Minibinder mutations against a Paracoccaceae LPS-assembly lipoprotein

A phenylalanine, set in a helix among mostly charged neighbours, was the most distinctive residue of this site on the LPS-assembly lipoprotein from Paracoccaceae. All structures and binding effects described here came from computational models, and none was measured.

Target sequence: MSSPDRRTLLLSGLGFGLAACGFTPAYAPNGPAAGLQGTIRLAEPSDKNAFDFVERMEERLGKPKEARYDLTYRITTTVESVGLQTDNTYTRYSIIGTIDWGVIDHATGERVTGGVARNFTSYSATGSTVAGLSAEEDAGYRLMRMLADQIVTQLVGTASRWAP

Starting binder, 76 residues: SLEELMRTVSAIFRIMAKRDEKYVNVGEIVVREAVENGRSLEELEEELRKLFKVKRKEDKRYLKYIMRKVRDFLEA

The phenylalanine, F51, shared its helix with K48, D52, E55 and E58, next to a target loop spanning E44 to D47. The binder approached with helices 1 and 4. Each design was compared with its parent, the best design up to that point.

With I to V at position 15 introduced, the predicted affinity fell sharply. Binder I15, in helix 1, had rested against target D47, but the valine design could not be placed reliably. Valine is one carbon shorter and less suited to helices, and either difference may have mattered.

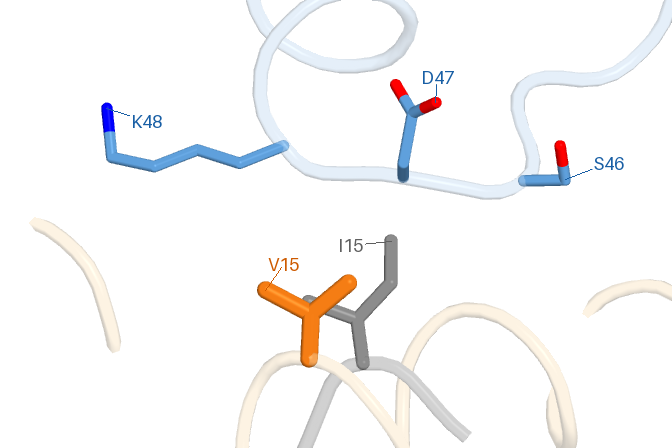
I to V at position 15 near target S46, D47 and K48, with the old side chain gray, the new one orange and target residues blue. Throughout, dashed lines are the polar contacts of just the one model drawn; the text counts only contacts that most of the models share.

The modelled interface for R to L at position 56, R to S at position 68 and D to S at position 72 was far worse than the parent's. No dependable complex emerged. Binder R56 and R68 had formed salt bridges with target E137 and E58 respectively, while binder D72 had no lasting contact. Neither bridge could survive these mutations, though their separate costs were unknown.

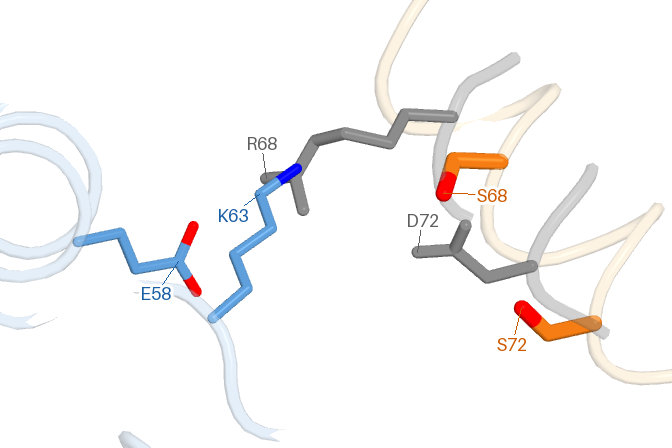
R to S at position 68 and D to S at position 72, with target E58 and K63.

For R to Q at position 68, the predicted binding outlook was negative. The neutral glutamine in helix 4 gave up the salt bridge to target E58 and only grazed target K63. That bridge was probably worth more than relief from the nearby positive charge of K63.

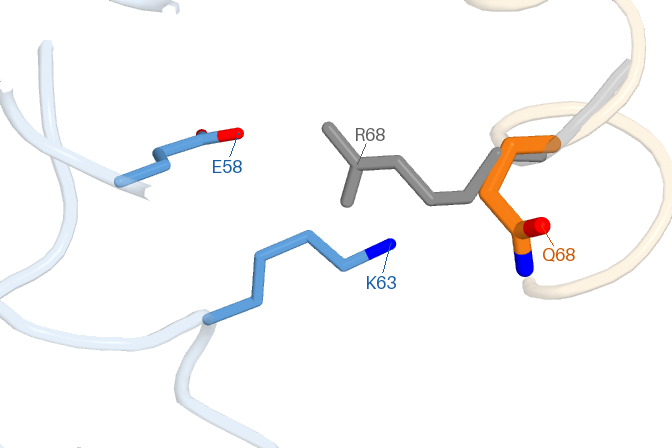
R to Q at position 68, with target E58 and K63.

The binder bearing Y to M at position 62 was predicted to engage the target far more tightly, and it became the parent. Both side chains lay against target F51 from helix 4. Binder I15 now also reached target P45 and K48, although binder A11 left target S46 and binder R61 left F51. Flexible methionine may have fitted around the ring better, letting the helices settle differently.

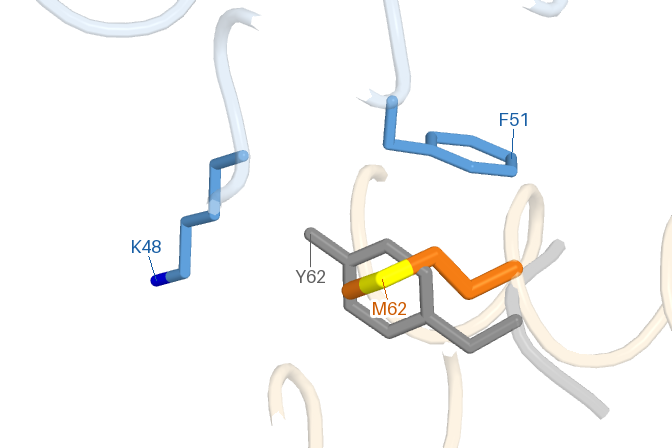
Y to M at position 62, with target K48 and F51.

With E to M at position 4 and E to P at position 58, the computed affinity dropped steeply. Binder E4 had paired with target R41, and binder E58 with target K48. The new design had no trustworthy placement. Proline could have disturbed helix 4, since it lacks a backbone hydrogen-bond donor, but it was not tested alone.

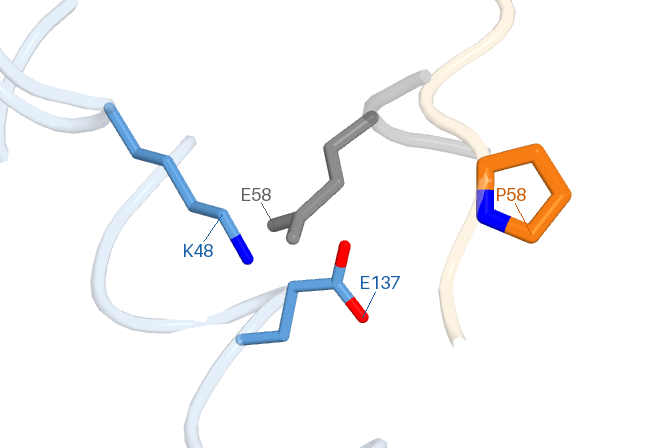
E to P at position 58, laid onto the parent's pose, with target K48 and E137.

M to F at position 62 gave a worse modelled interface than the parent's. Phenylalanine still met target F51, but binder I15 lost target K48 and binder R61 returned to F51, much as with tyrosine. Both aromatic residues thus trailed methionine, suggesting that a rigid ring fitted this space less well.

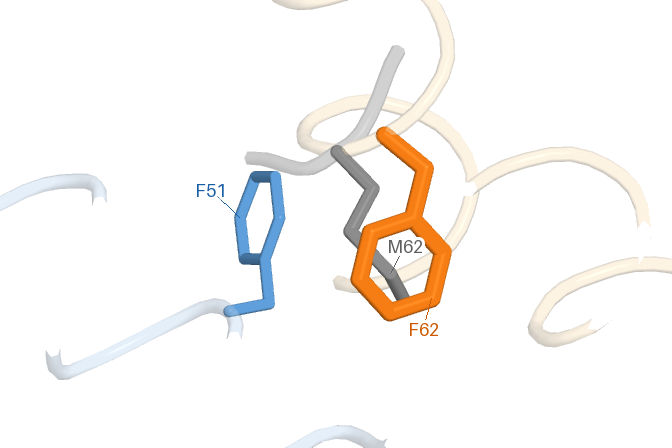
M to F at position 62, with target F51.

The predicted outlook for I to M at position 15 was strongly negative. Isoleucine had covered target P45 through K48, whereas methionine kept S46 and D47 and exchanged the other two for F51. Binder Y65 also lost its hydrogen bond to target E58. Greasy character alone was apparently not enough at position 15.

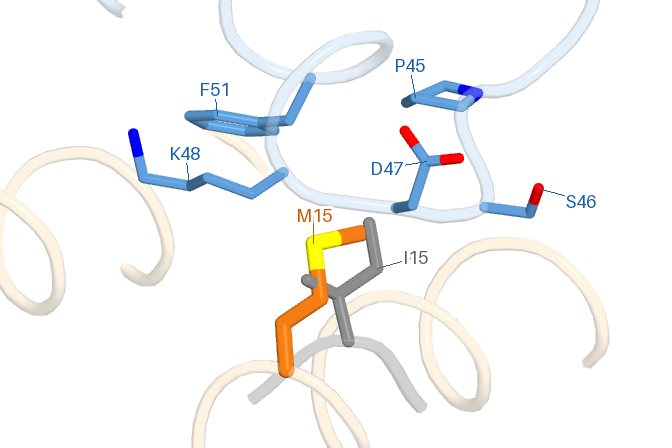
I to M at position 15, with target P45, S46, D47, K48 and F51.

The design with A to K at position 11 was expected to bind much less tightly than the parent. Binder A11, in helix 1, had just brushed target E44 and P45, and the lysine design found no convincing position. Although lysine could in principle pair with E44, there may have been too little room for it.

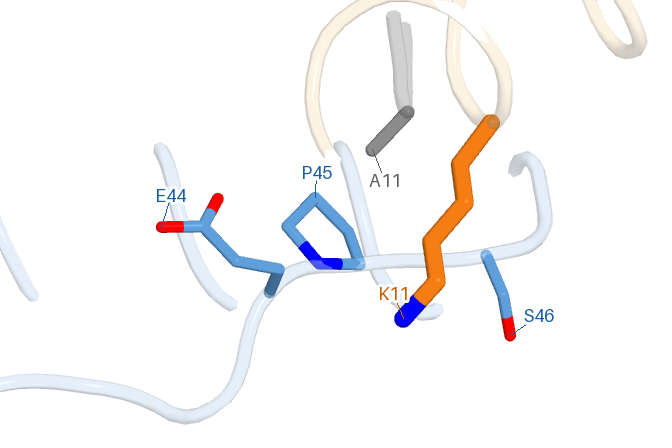
A to K at position 11, with target E44, P45 and S46.

With T to N at position 8, the predicted affinity held roughly steady, and the parent was kept. Both small polar residues in helix 1 made only glancing contact with target E44. Binder A11 moved against E44, without evident benefit.

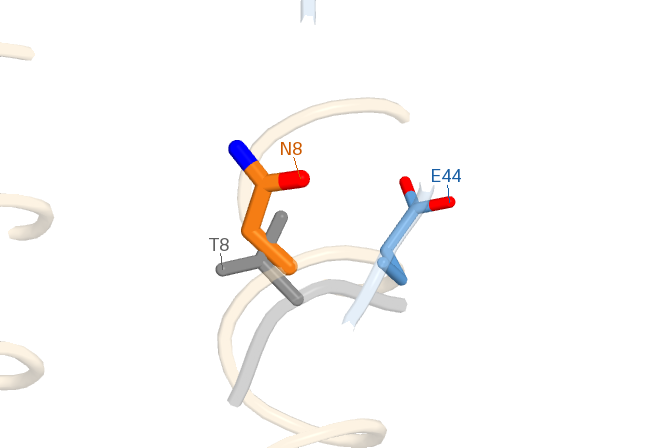
T to N at position 8, with target E44.

The computed interface for R to F at position 56 with R to Q at position 61 was far poorer than the parent's. The complex could not be modelled with confidence. Binder R56, in a loop, had paired with target E137, while binder R61, in helix 4, had bridged to target D52 and leaned on Y141. The mutations together removed two positive charges facing acidic residues.

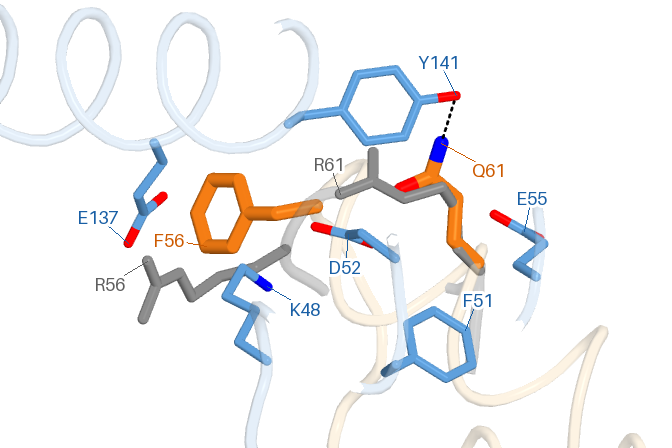
R to F at position 56 and R to Q at position 61, with target K48, F51, D52, E55, E137 and Y141.

For R to A at position 61 alone, the binding forecast was also strongly negative. Again no reliable placement was found. Alanine could neither pair with target D52 nor reach Y141, which suggested that the arginine's charge, its length or both helped anchor the binder.

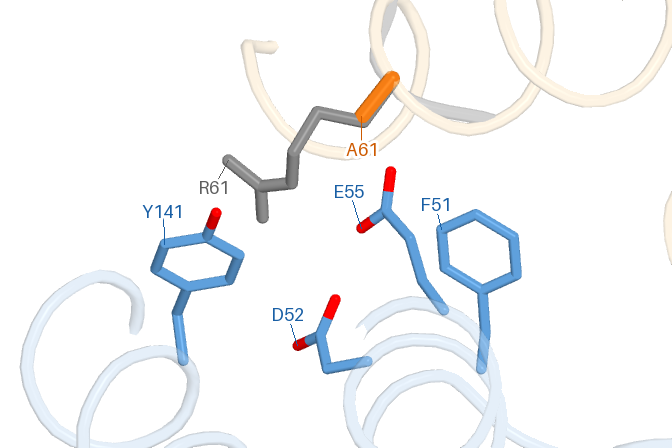
R to A at position 61, laid onto the parent's pose, with target F51, D52, E55 and Y141.

The binder carrying E to R at position 4 and T to S at position 8 was predicted to bind more tightly, and both mutations were carried forward. Serine formed a hydrogen bond to target E44, and binder R61 added a salt bridge to target E55. Position 4, in helix 1, traded its salt bridge with target R41 for contact between like charges. The new polar bonds may have outweighed that trade, but neither mutation was isolated.

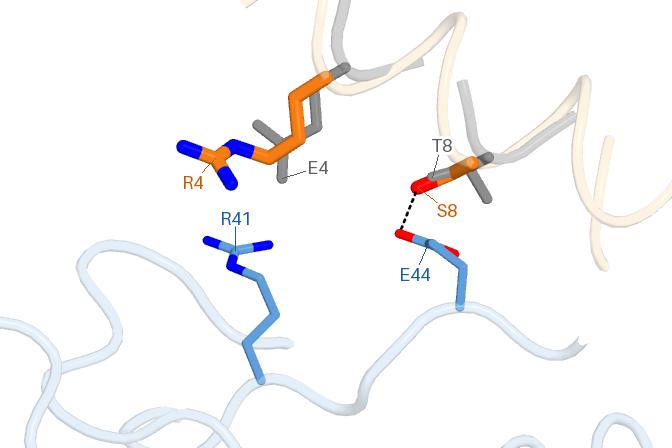
E to R at position 4 and T to S at position 8, with target R41 and E44.

With I to V at position 12, K to R at position 18 and E to Q at position 58, the predicted affinity rose, making this the new parent. Binder V12 kept target F51 but lost P45, and loop position 18 stayed clear of the target. Binder Q58 replaced a salt bridge to target K48 with hydrogen bonds to the K48 backbone and to D52, and no longer put a negative charge near E137. A neutral amide plausibly suited these acidic surroundings, though the gain belonged to the three mutations together.

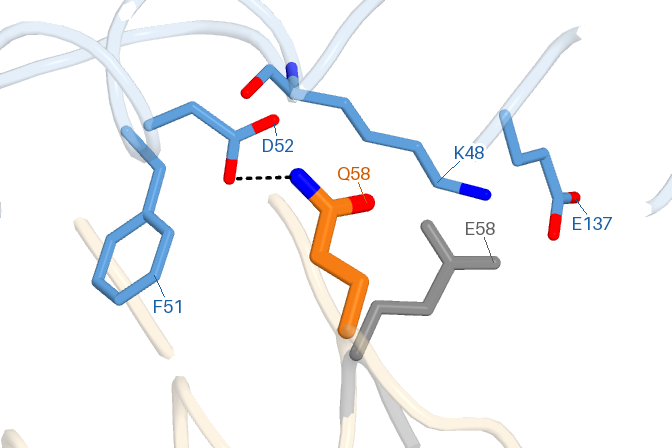
E to Q at position 58, with target K48, F51, D52 and E137.

The modelled interface for R to N at position 19 was about equal to the parent's, and the mutation was not kept. This binder loop residue had only skimmed target S46, so little seemed to be lost when asparagine made no lasting contact.

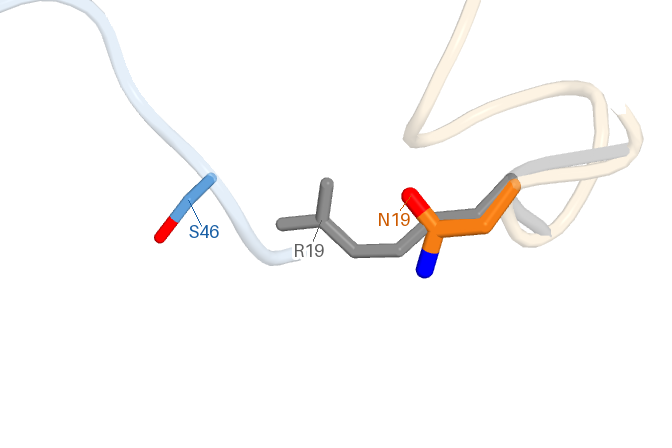
R to N at position 19, with target S46.

For I to L at position 15, Q to Y at position 58 and D to S at position 72, the predicted outlook was much worse. Leucine touched target D47 and F51, abandoning P45, S46 and K48. Tyrosine lay against target K48 and F51 without glutamine's hydrogen bonds. Serine remained beside target K63 but lacked the salt bridge that binder D72 made in this parent. Any of these losses could have contributed.

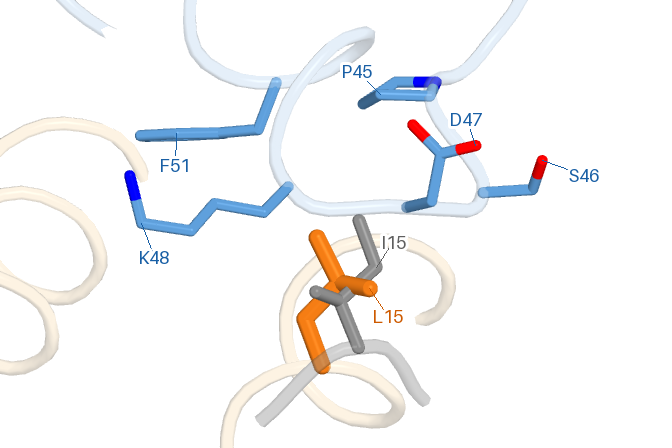
I to L at position 15, with target P45, S46, D47, K48 and F51.

The binder with R to Y at position 4, R to P at position 19 and R to G at position 56 was predicted to bind about as tightly as the parent, which stayed in place. Tyrosine kept contact with target R41, while proline and glycine made no stable contacts. The bridge to target E137 and the hydrogen bond from binder S8 disappeared, perhaps offset by binder R7 pairing with target E44 and binder R18 bonding to the target S46 backbone. Losing the E137 bridge was therefore unlikely to explain fully the earlier designs mutated at position 56.

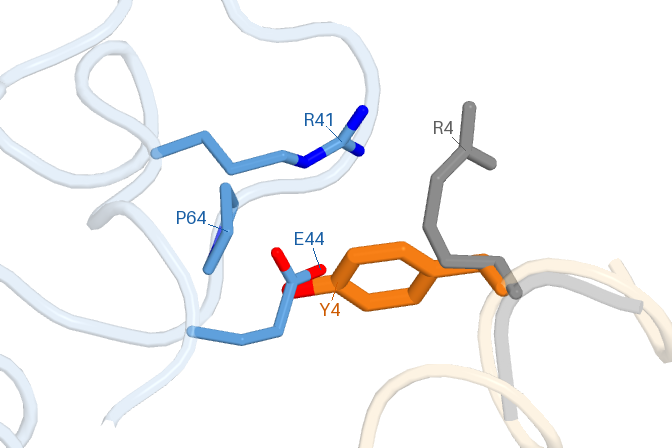
R to Y at position 4, with target R41, E44 and P64.

With R to Q at position 4, I to Y at position 15 and Y to F at position 65, the computed affinity fell steeply. No credible complex was obtained. Binder Y65, in helix 4, had touched target F51 and hydrogen-bonded to target E58, a bond that phenylalanine could not supply. Tyrosine may also have been too bulky at position 15, and the effect of changing the contact with target R41 was unresolved.

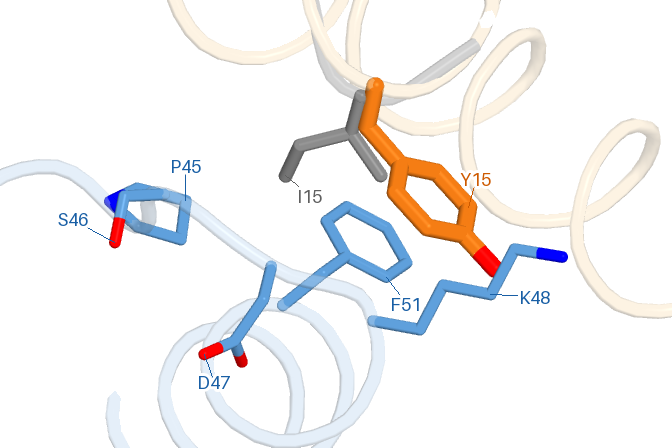
I to Y at position 15, laid onto the parent's pose, with target P45, S46, D47, K48 and F51.

A to I at position 11 with R to A at position 61 gave a far worse predicted interface. The binder's placement was uncertain. Binder A11 had sat against target E44, and binder R61 had engaged target D52, E55 and Y141. Since alanine at position 61 had been very costly alone, the result said little about isoleucine.

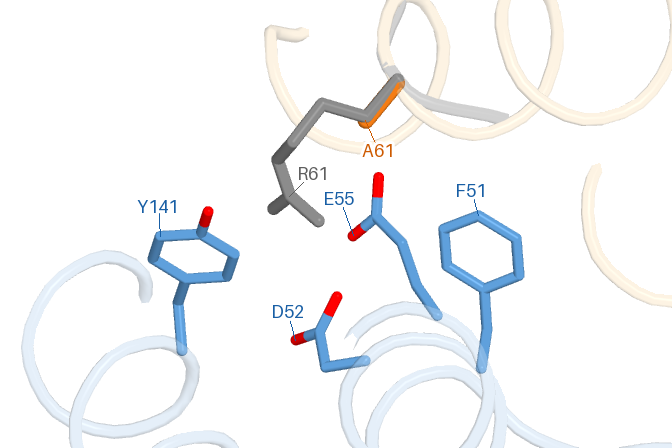
R to A at position 61, laid onto the parent's pose, with target F51, D52, E55 and Y141.

For R to E at position 4, R to S at position 18 and Q to D at position 58, the predicted outlook was negative. Glutamate restored the salt bridge to target R41, and position 18 remained out of contact. Aspartate paired with target K48 but lost glutamine's hydrogen bonds and brought negative charge near E137, while binder I15 slipped off K48. Two added salt bridges apparently did not cover the losses.

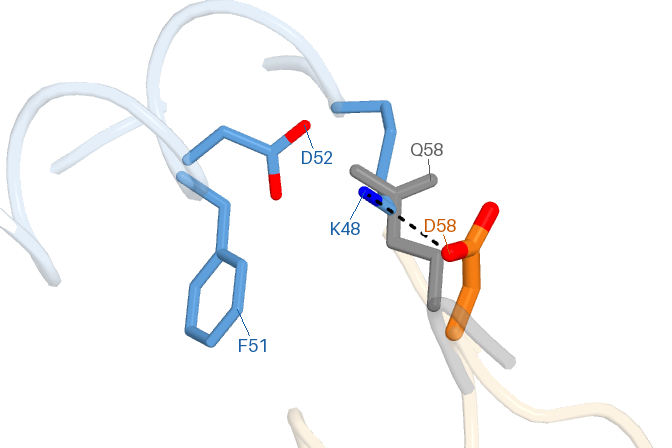
Q to D at position 58, with target K48, F51 and D52.

The best design overall carried R4, S8, V12, R18, Q58 and M62. Its modelled interface was confident, and it was predicted to bind far better than the starting binder.

Final sequence: SLERLMRSVSAVFRIMARRDEKYVNVGEIVVREAVENGRSLEELEEELRKLFKVKRKQDKRMLKYIMRKVRDFLEA

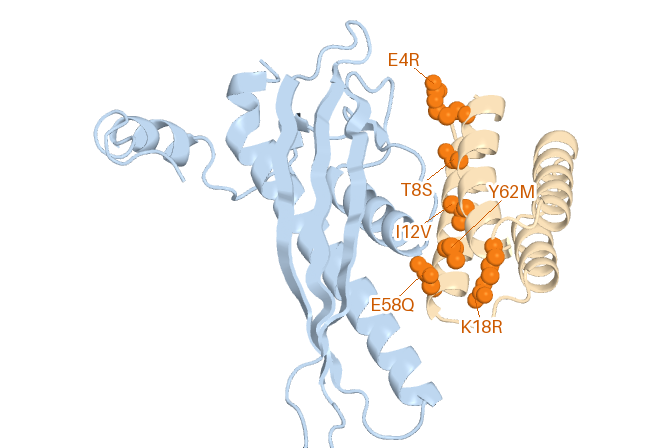
The final complex, with the target pale blue, the binder pale orange and side chains that differ from the start as orange spheres.

The predictions favored a closely fitted hydrophobic centre, with binder V12, M62 and Y65 around target F51 and binder I15 along target P45 to K48. Methionine was preferred to an aromatic ring at position 62, and every design that replaced I15 fared far worse. Around this centre, they favored arginine at binder position 61 for target D52, E55 and Y141, and, in the starting background, arginine at position 68 for target E58.

Evidence from combined mutations supported a neutral amide at binder position 58, serine at position 8 for target E44, and keeping the hydroxyl of Y65. Binder positions 4 and 19 appeared more tolerant. The models argued against lysine in place of the small A11, shortening R61, putting proline or an acid at position 58, and assuming that an extra salt bridge would strengthen binding.